The target was a type II toxin-antitoxin system toxin of the RelE/ParE family, from an unclassified Bartonella. Its site was a largely helical surface mixing acidic and hydrophobic side chains, bordered by strands and loops.

Toxin sequence: MAYQLTPQAEQDLEEIWHFGAQTWSENQADKYLDELVSVFELISIMPNLAPLRHNFEPPVHIHVHHQHVIIYNLVGENIVIIRILGGKQNWPVLLKELDF

Starting antibody Fv: VH: EVQLVESGPALVKPTQTLTLTCSFSGFSLSTDPIYVSWIRQPPGKALEWLALIFSVSDYEYITYSSSLKTRLTISKDTSKSQVVLTMTNMDPVDTATYYCAREGLYRTPGRHGLDLWGRGTLVTVSS VL: QPVLTQPPSASGTPGQRVTISCSGSSSIIGNNPISWYQQVPGTAPKLLIYGDNERASGVPDRFSGSKSATSASLAISGLQSEDEADYYCAARLNNREIYYVFGGGTKLTVL

Folding the sequences together gives this model.
Amino acid sequence: MAYQLTPQAEQDLEEIWHFGAQTWSENQADKYLDELVSVFELISIMPNLAPLRHNFEPPVHIHVHHQHVIIYNLVGENIVIIRILGGKQNWPVLLKELDF
Amino acid sequence: EVQLVESGPALVKPTQTLTLTCSFSGFSLSTDPIYVSWIRQPPGKALEWLALIFSVSDYEYITYSSSLKTRLTISKDTSKSQVVLTMTNMDPVDTATYYCAREGLYRTPGRHGLDLWGRGTLVTVSS
Amino acid sequence: QPVLTQPPSASGTPGQRVTISCSGSSSIIGNNPISWYQQVPGTAPKLLIYGDNERASGVPDRFSGSKSATSASLAISGLQSEDEADYYCAARLNNREIYYVFGGGTKLTVL
């Protein structure tokens, strides 16, 4: 297993799907979710795609994809997708509440 | 409707370079996540995976079969909606039907399969 | 190179249940998603099962997949004459590289 999602990241995906389905269509929501999963795979084979950000405690990698930020770290050889947050959300504040 | 069609020479002489093309219709190589593999099957024998090209956004990643890595090159040509496989130094043991196949895009992470295959093209390597 | 082992042949009579196995190490089978393909002679392979146990679109529910740490299984219930084909398992690995490993295939004969 090259990557895994935290329970909150799984919840984030579910919320993204619901927002997309309500805003555009279920087909578009499905397509965007598939795209996000492909980006997780890209991160899993290129874990330093986004640089480590030391201004967070603990430090995290942050990759931007369209309107979302994908927040991840490496645990051993595996990638852990911590959160997937909207670009308009106050994700720097939300991350300070996380316990990695 | 998405379709894949393999094309290339039916006969290749030993030591020559084989070039195979996988042509797509109903699918854009520039706008969607793409996972395309090449697989071969010698007559009466098992399927053998050769190479994968994966792209999403502006990134592209390529993996080759470890035993054939030095002989294989895979690329995509977005303007022609094609994926191209090149295999150098062909030998009679490389006689096979060559397939291109696409991975399905599934909402559930980690759940993948080759859900669309071309019809295959037989390549015979003979003097 | 990782290896997936399948029995070279299997057989059954119409209406019976047949199981085809796919064996390998836990690092190959236990840790990676398994897919199954049907190949009618003279045709391209067709996806039956992905993600260990999910049926592809249009595949009848008499086809099912299951997995343990070192073995995956394809089960065909209510066997029909058109099920006579070759069956392949495959693992999709990701260890900083994404690639496939196919089993050797099983020729299913419907008696």

Structures and binding outcomes were all predictions, with no affinity measurements behind them. Numbering ran sequentially along each chain, and each mutant was built on and compared with the best design so far, called the reference.

The first mutant was heavy-chain p.Asp32Ser/p.Tyr59Leu/p.Pro109Gly. Asp32 had grazed toxin Lys31, Tyr59 had rested on toxin Leu42 and Leu49, and Pro109 on toxin Tyr3. The mutant ranked better and became the reference. Leu59 kept both leucine contacts, Ser32 and Gly109 had no lasting partners, and heavy-chain Tyr106 gained toxin Leu33, Asp34 and Val37. A more flexible CDR-H3 may have settled closer, but no mutation could be credited individually.

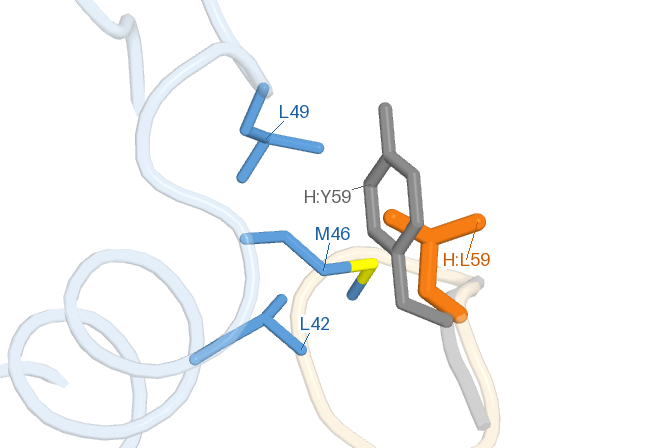
Heavy-chain p.Tyr59Leu beside toxin Leu42, Met46 and Leu49, with the old side chain gray, the new one orange and toxin residues blue. Throughout, dashed lines are the polar contacts of just the one model drawn; some don't hold up in repeat predictions, and the text doesn't count them.

Heavy-chain p.Phe54Leu replaced a CDR-H2 ring that lay against toxin Ile45. It was predicted to stabilize the complex and was carried forward. Leu54 met toxin Leu42 instead, and heavy-chain Ser32 gained a hydrogen bond to toxin Glu35. The smaller, branched side chain probably fitted this hydrophobic patch more comfortably.

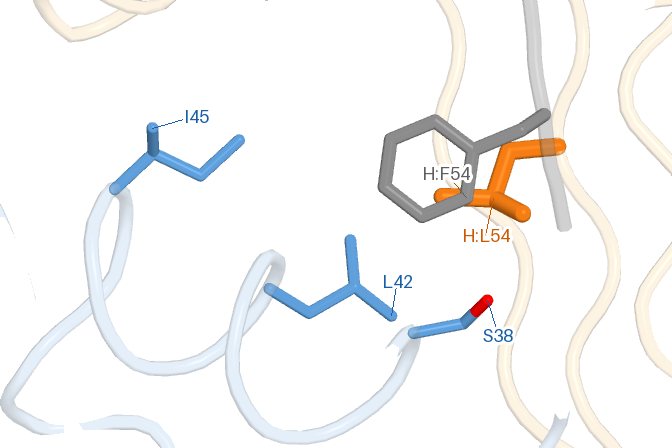
Heavy-chain p.Phe54Leu with toxin Ser38, Leu42 and Ile45.

In CDR-H3, heavy-chain p.Tyr106Val changed a residue that touched toxin Val37 and hydrogen-bonded through its backbone to toxin Asp34. The mutation was predicted to be neutral, and the reference stood. Valine kept that bond and leaned on Asp34, suggesting that the ring was dispensable in this background.

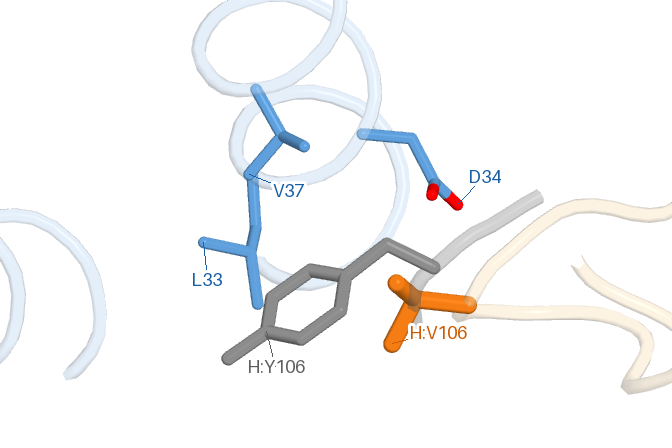
Heavy-chain p.Tyr106Val with toxin Leu33, Asp34 and Val37.

Heavy-chain p.Val56Asn was paired with light-chain p.Asn94Val. Val56 had nestled among toxin Glu35, Ser38, Val39 and Leu42, while Asn94 had hydrogen-bonded to toxin Ser44. The pair ranked far worse and was dropped. Asn56 retained only Glu35, and Val94 merely brushed toxin Ser44 and Ile45. A polar amide probably suited valine's partly hydrophobic niche poorly, though the lost Ser44 bond may also have contributed.

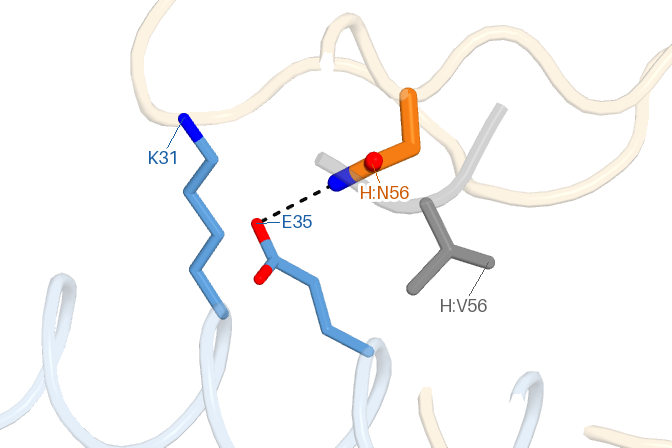
Heavy-chain p.Val56Asn near toxin Lys31 and Glu35, with the old binder superposed on the new pose.

Heavy-chain p.Ser57Val/p.Arg107Tyr came with light-chain p.Arg96Lys. Ser57 had skimmed toxin His65 and His66, and Arg96 toxin Met1 and Ile45. Arg107 had contacted toxin Asp30, Leu33 and Asp34, with a salt bridge to Asp30. The combination was predicted to be deleterious. Val57 sat closer to the histidines and Lys96 stayed peripheral, while Tyr107 kept its neighbors but lost the salt bridge. Removing a positive charge beside acidic residues was one plausible cost.

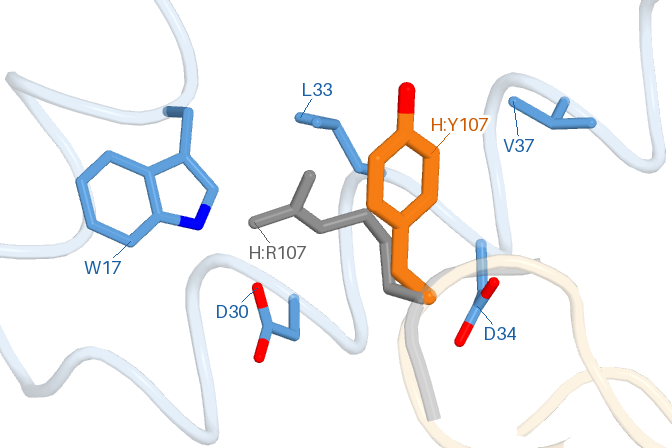
Heavy-chain p.Arg107Tyr with toxin Trp17, Asp30, Leu33 and Asp34.

Heavy-chain p.Leu105Gly and light-chain p.Asn94Leu altered, respectively, a contact with toxin Asp34 and the hydrogen bond to toxin Ser44. Together they were predicted to be helpful, and the mutant became the reference. Leu94 reached toxin Ala2, Tyr3 and Glu41. Gly105 hardly met Asp34, but neighboring Tyr106 gained toxin Asp30 and Asp34, and Arg107 gained toxin Asn27. Either leucine's nonpolar reach or a reseated CDR-H3 could have accounted for the gain.

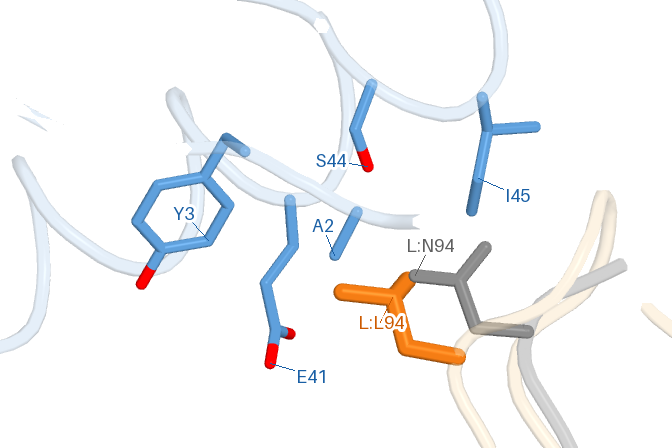
Light-chain p.Asn94Leu with toxin Ala2, Tyr3, Glu41, Ser44 and Ile45.

The next mutant combined heavy-chain p.Tyr61Lys with light-chain p.Arg96Gln. Tyr61 had covered toxin Leu42 and Ile45, whereas Arg96 had only grazed Ile45. The mutant was predicted to destabilize the complex severely. It could not be placed reliably on the toxin, so its contacts were unknown. Putting a charge on the hydrophobic patch was a likely problem, although losing the arginine could also have mattered.

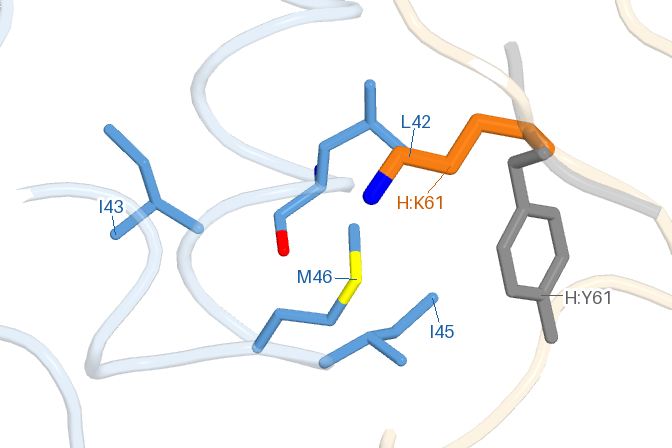
Heavy-chain p.Tyr61Lys superposed on the earlier design's pose, near toxin Leu42, Ile43, Ile45 and Met46.

Heavy-chain p.Pro33Gly/p.Val56Ile/p.Tyr106Asp changed residues along the toxin helix. Pro33 had touched toxin Asp34, Glu35 and Ser38; Val56 toxin Glu35, Ser38 and Val39; and Tyr106 toxin Asp30, Leu33 and Asp34. This mutant ranked far worse. Gly33 and Asp106 made only glancing contact, the backbone bond to Asp34 disappeared, and Ile56 lost Glu35. Repulsion between aspartates and a looser CDR-H1 were both possible causes.

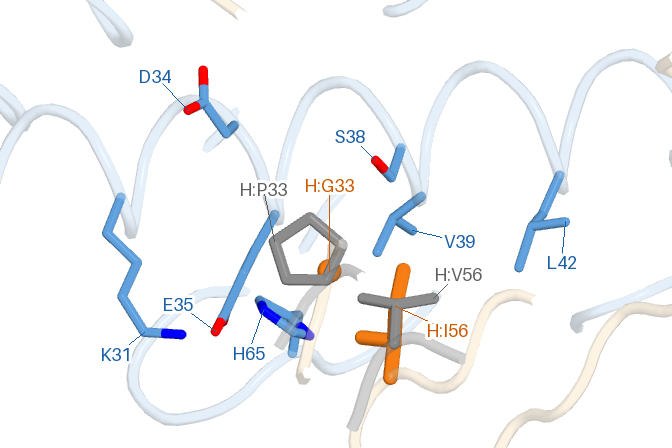
Heavy-chain p.Val56Ile/p.Pro33Gly with toxin Asp34, Glu35, Ser38 and Val39.

Heavy-chain p.Ser57Gly/p.Gly113Ala was joined by light-chain p.Ile98Leu. Ser57 had bordered toxin His65 and His66, Gly113 had lacked a regular partner, and Ile98 had rested on toxin Ile45. The set was predicted to be harmful. Leu98 added toxin Glu41, while Gly57 and Ala113 offered little. Heavy-chain Ser32 lost toxin Glu35 and heavy-chain Glu103 approached Glu41, so a shift bringing like charges together may have been responsible.

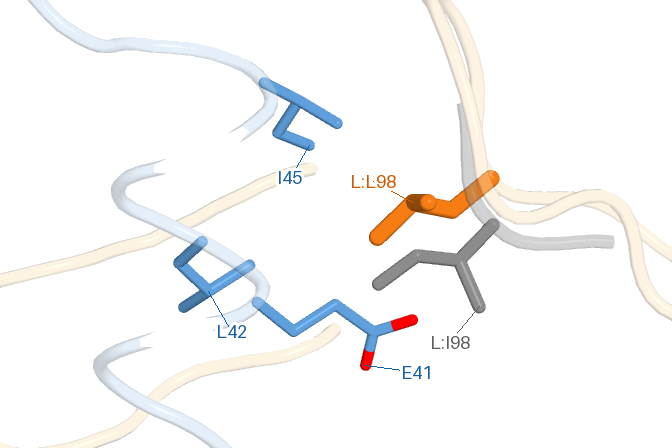
Light-chain p.Ile98Leu with toxin Glu41, Leu42 and Ile45.

Light-chain p.Arg96Tyr, on its own, replaced the CDR-L3 arginine that grazed toxin Ile45. It ranked worse. Tyrosine made only faint contact with toxin Met1, Ile45 and Glu77. Elsewhere, heavy-chain Glu103 again neared toxin Glu41, and heavy-chain Tyr106 lost some contacts. Local packing did not explain the result; arginine may have helped through its charge near an acidic surface or by shaping the loop.

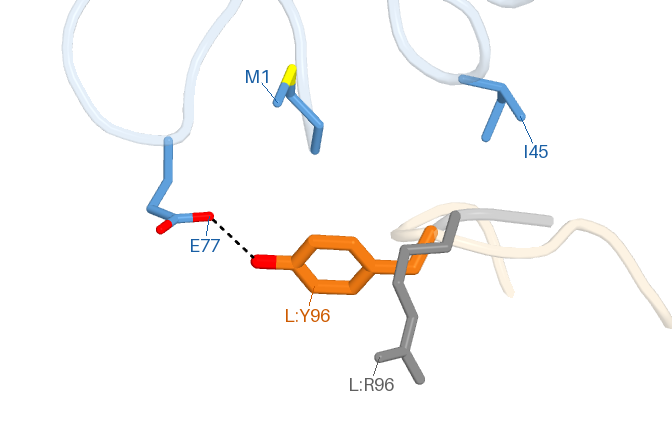
Light-chain p.Arg96Tyr with toxin Met1, Ile45 and Glu77.

Heavy-chain p.Pro33Tyr put an aromatic ring where proline had lain against toxin Asp34, Glu35 and Ser38. The prediction was a less stable complex. Tyr33 kept Glu35, reached toxin His65 and hydrogen-bonded to toxin His66, but heavy-chain Ser32 and Tyr35 lost their bonds to Glu35 and Ser38. Compact, rigid proline probably held CDR-H1 against the helix better.

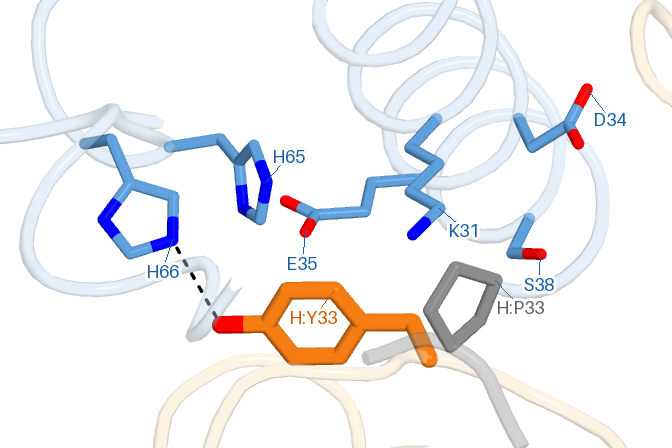
Heavy-chain p.Pro33Tyr with toxin Asp34, Glu35, Ser38, His65 and His66.

Heavy-chain p.Ser57Gly/p.His112Gly was tried with light-chain p.Ile98Leu. Ser57 had skirted the toxin histidines, His112 had hydrogen-bonded to toxin Glu41, and Ile98 had touched toxin Ile45. The mutant was predicted to be deleterious. Leu98 kept Ile45 and Gly57 remained marginal, while Gly112 had no lasting contact. The missing Glu41 bond was a plausible cost, but the other two mutations had also appeared together in an earlier unfavorable mutant.

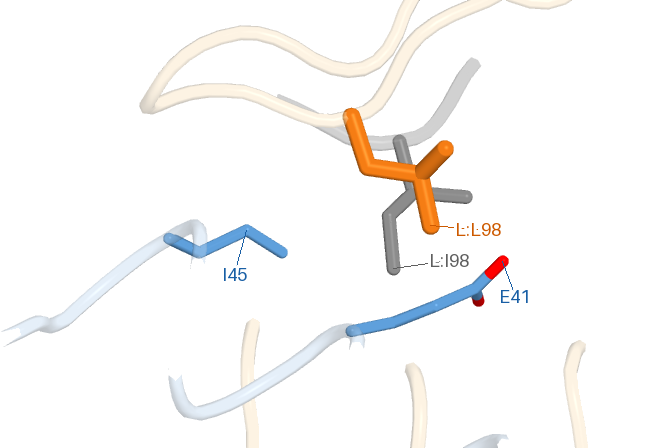
Light-chain p.Ile98Leu with toxin Glu41 and Ile45.

Heavy-chain p.Arg107Lys conserved the charge of a residue that spanned toxin Asn27, Asp30 and Lys31 and bonded through its backbone to toxin Asp34. It ranked worse. Lysine kept Asp30 and the backbone bond but exchanged Asn27 and Lys31 for toxin Leu33, and heavy-chain Tyr106 lost Asp30 and Leu33. Arginine's broad guanidinium group therefore seemed to matter beyond its charge.

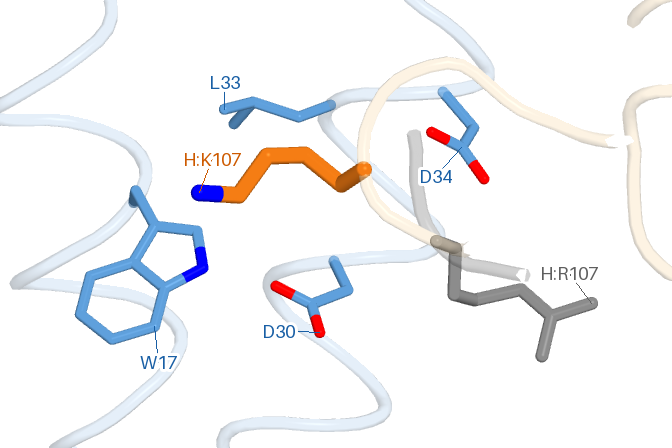
Heavy-chain p.Arg107Lys near toxin Trp17, Asp30, Leu33 and Asp34, with the old binder superposed on the new pose.

Heavy-chain p.Ser57Leu enlarged the CDR-H2 residue at the fringe of toxin His65 and His66. It was predicted to be harmless but no improvement, and was not kept. Leucine settled against both histidines, while heavy-chain Ser32 lost its bond to toxin Glu35. The gain and loss may have cancelled.

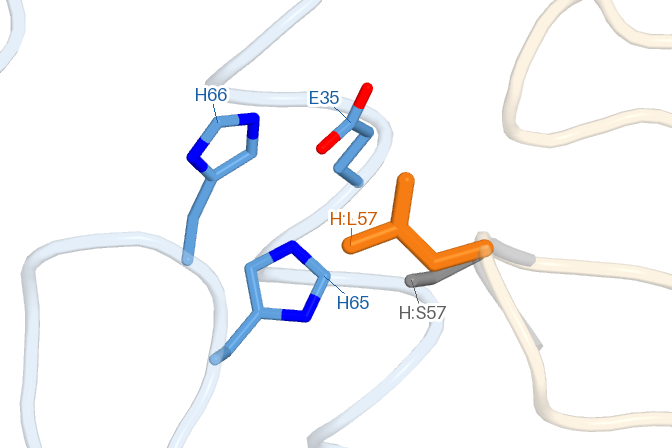
Heavy-chain p.Ser57Leu with toxin Glu35, His65 and His66.

Heavy-chain p.Ser57Arg placed a positive charge at the same lightly engaged position. The ranking hardly moved, and the reference stood. Arginine touched both toxin histidines, hydrogen-bonded to His66 and formed a salt bridge with toxin Glu35, while heavy-chain Val56 lost toxin Ser38. Polar contacts at this edge may have barely repaid the cost of displacing water.

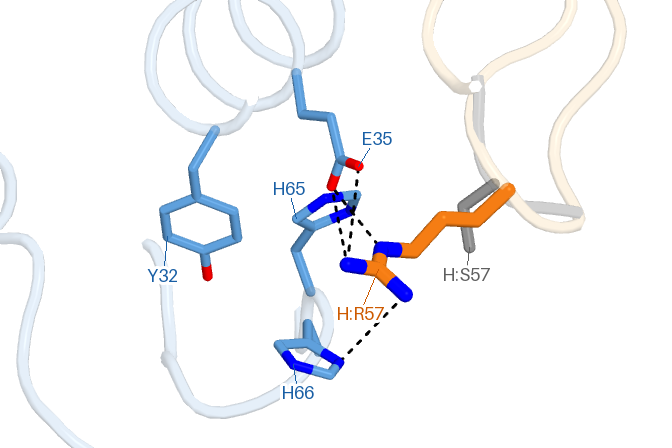
Heavy-chain p.Ser57Arg with toxin Tyr32, Glu35, His65 and His66.

The best design overall carried heavy-chain p.Asp32Ser/p.Phe54Leu/p.Tyr59Leu/p.Leu105Gly/p.Pro109Gly and light-chain p.Asn94Leu. It ranked far better than the start, with a confidently predicted interface.

Final Fv: VH: EVQLVESGPALVKPTQTLTLTCSFSGFSLSTSPIYVSWIRQPPGKALEWLALILSVSDLEYITYSSSLKTRLTISKDTSKSQVVLTMTNMDPVDTATYYCAREGGYRTGGRHGLDLWGRGTLVTVSS VL: QPVLTQPPSASGTPGQRVTISCSGSSSIIGNNPISWYQQVPGTAPKLLIYGDNERASGVPDRFSGSKSATSASLAISGLQSEDEADYYCAARLLNREIYYVFGGGTKLTVL

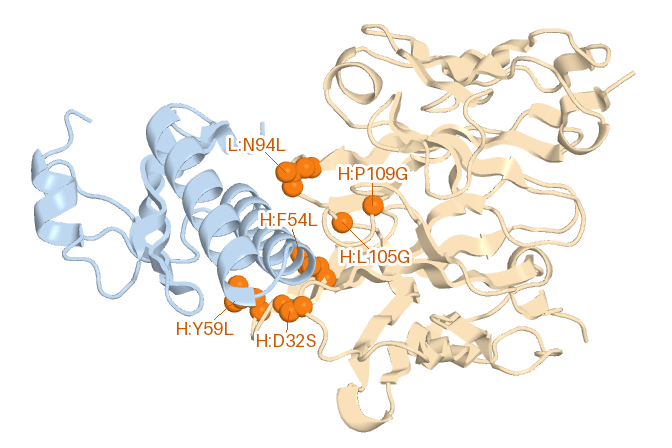
The final complex, with the toxin pale blue, the binder pale orange and side chains differing from the start as orange spheres.

Overall, the predictions favored nonpolar cover for toxin Val39, Leu42, Ile45 and Leu49, supplied by heavy-chain Leu54, Val56, Leu59 and Tyr61 and light-chain Ile98, with light-chain Leu94 reaching toxin Ala2 and Tyr3. Along the acidic stretch, they favored compact heavy-chain Pro33 against the helix, arginine at heavy-chain 107, and backbone bonds from heavy-chain 106 and 107 to toxin Asp34. Toxin Glu41 was met by hydrogen-bond donors and positive charge, from heavy-chain Tyr35 and His112 and light-chain Arg92.

The predictions disfavored tyrosine at heavy-chain 33 or light-chain 96, and lysine at heavy-chain 107. Polar or charged residues at heavy-chain 56 and 61, and an acid at heavy-chain 106, also looked best avoided, though that evidence came only from combined mutations. Extra contacts from heavy-chain 57 to the toxin histidines brought no predicted gain.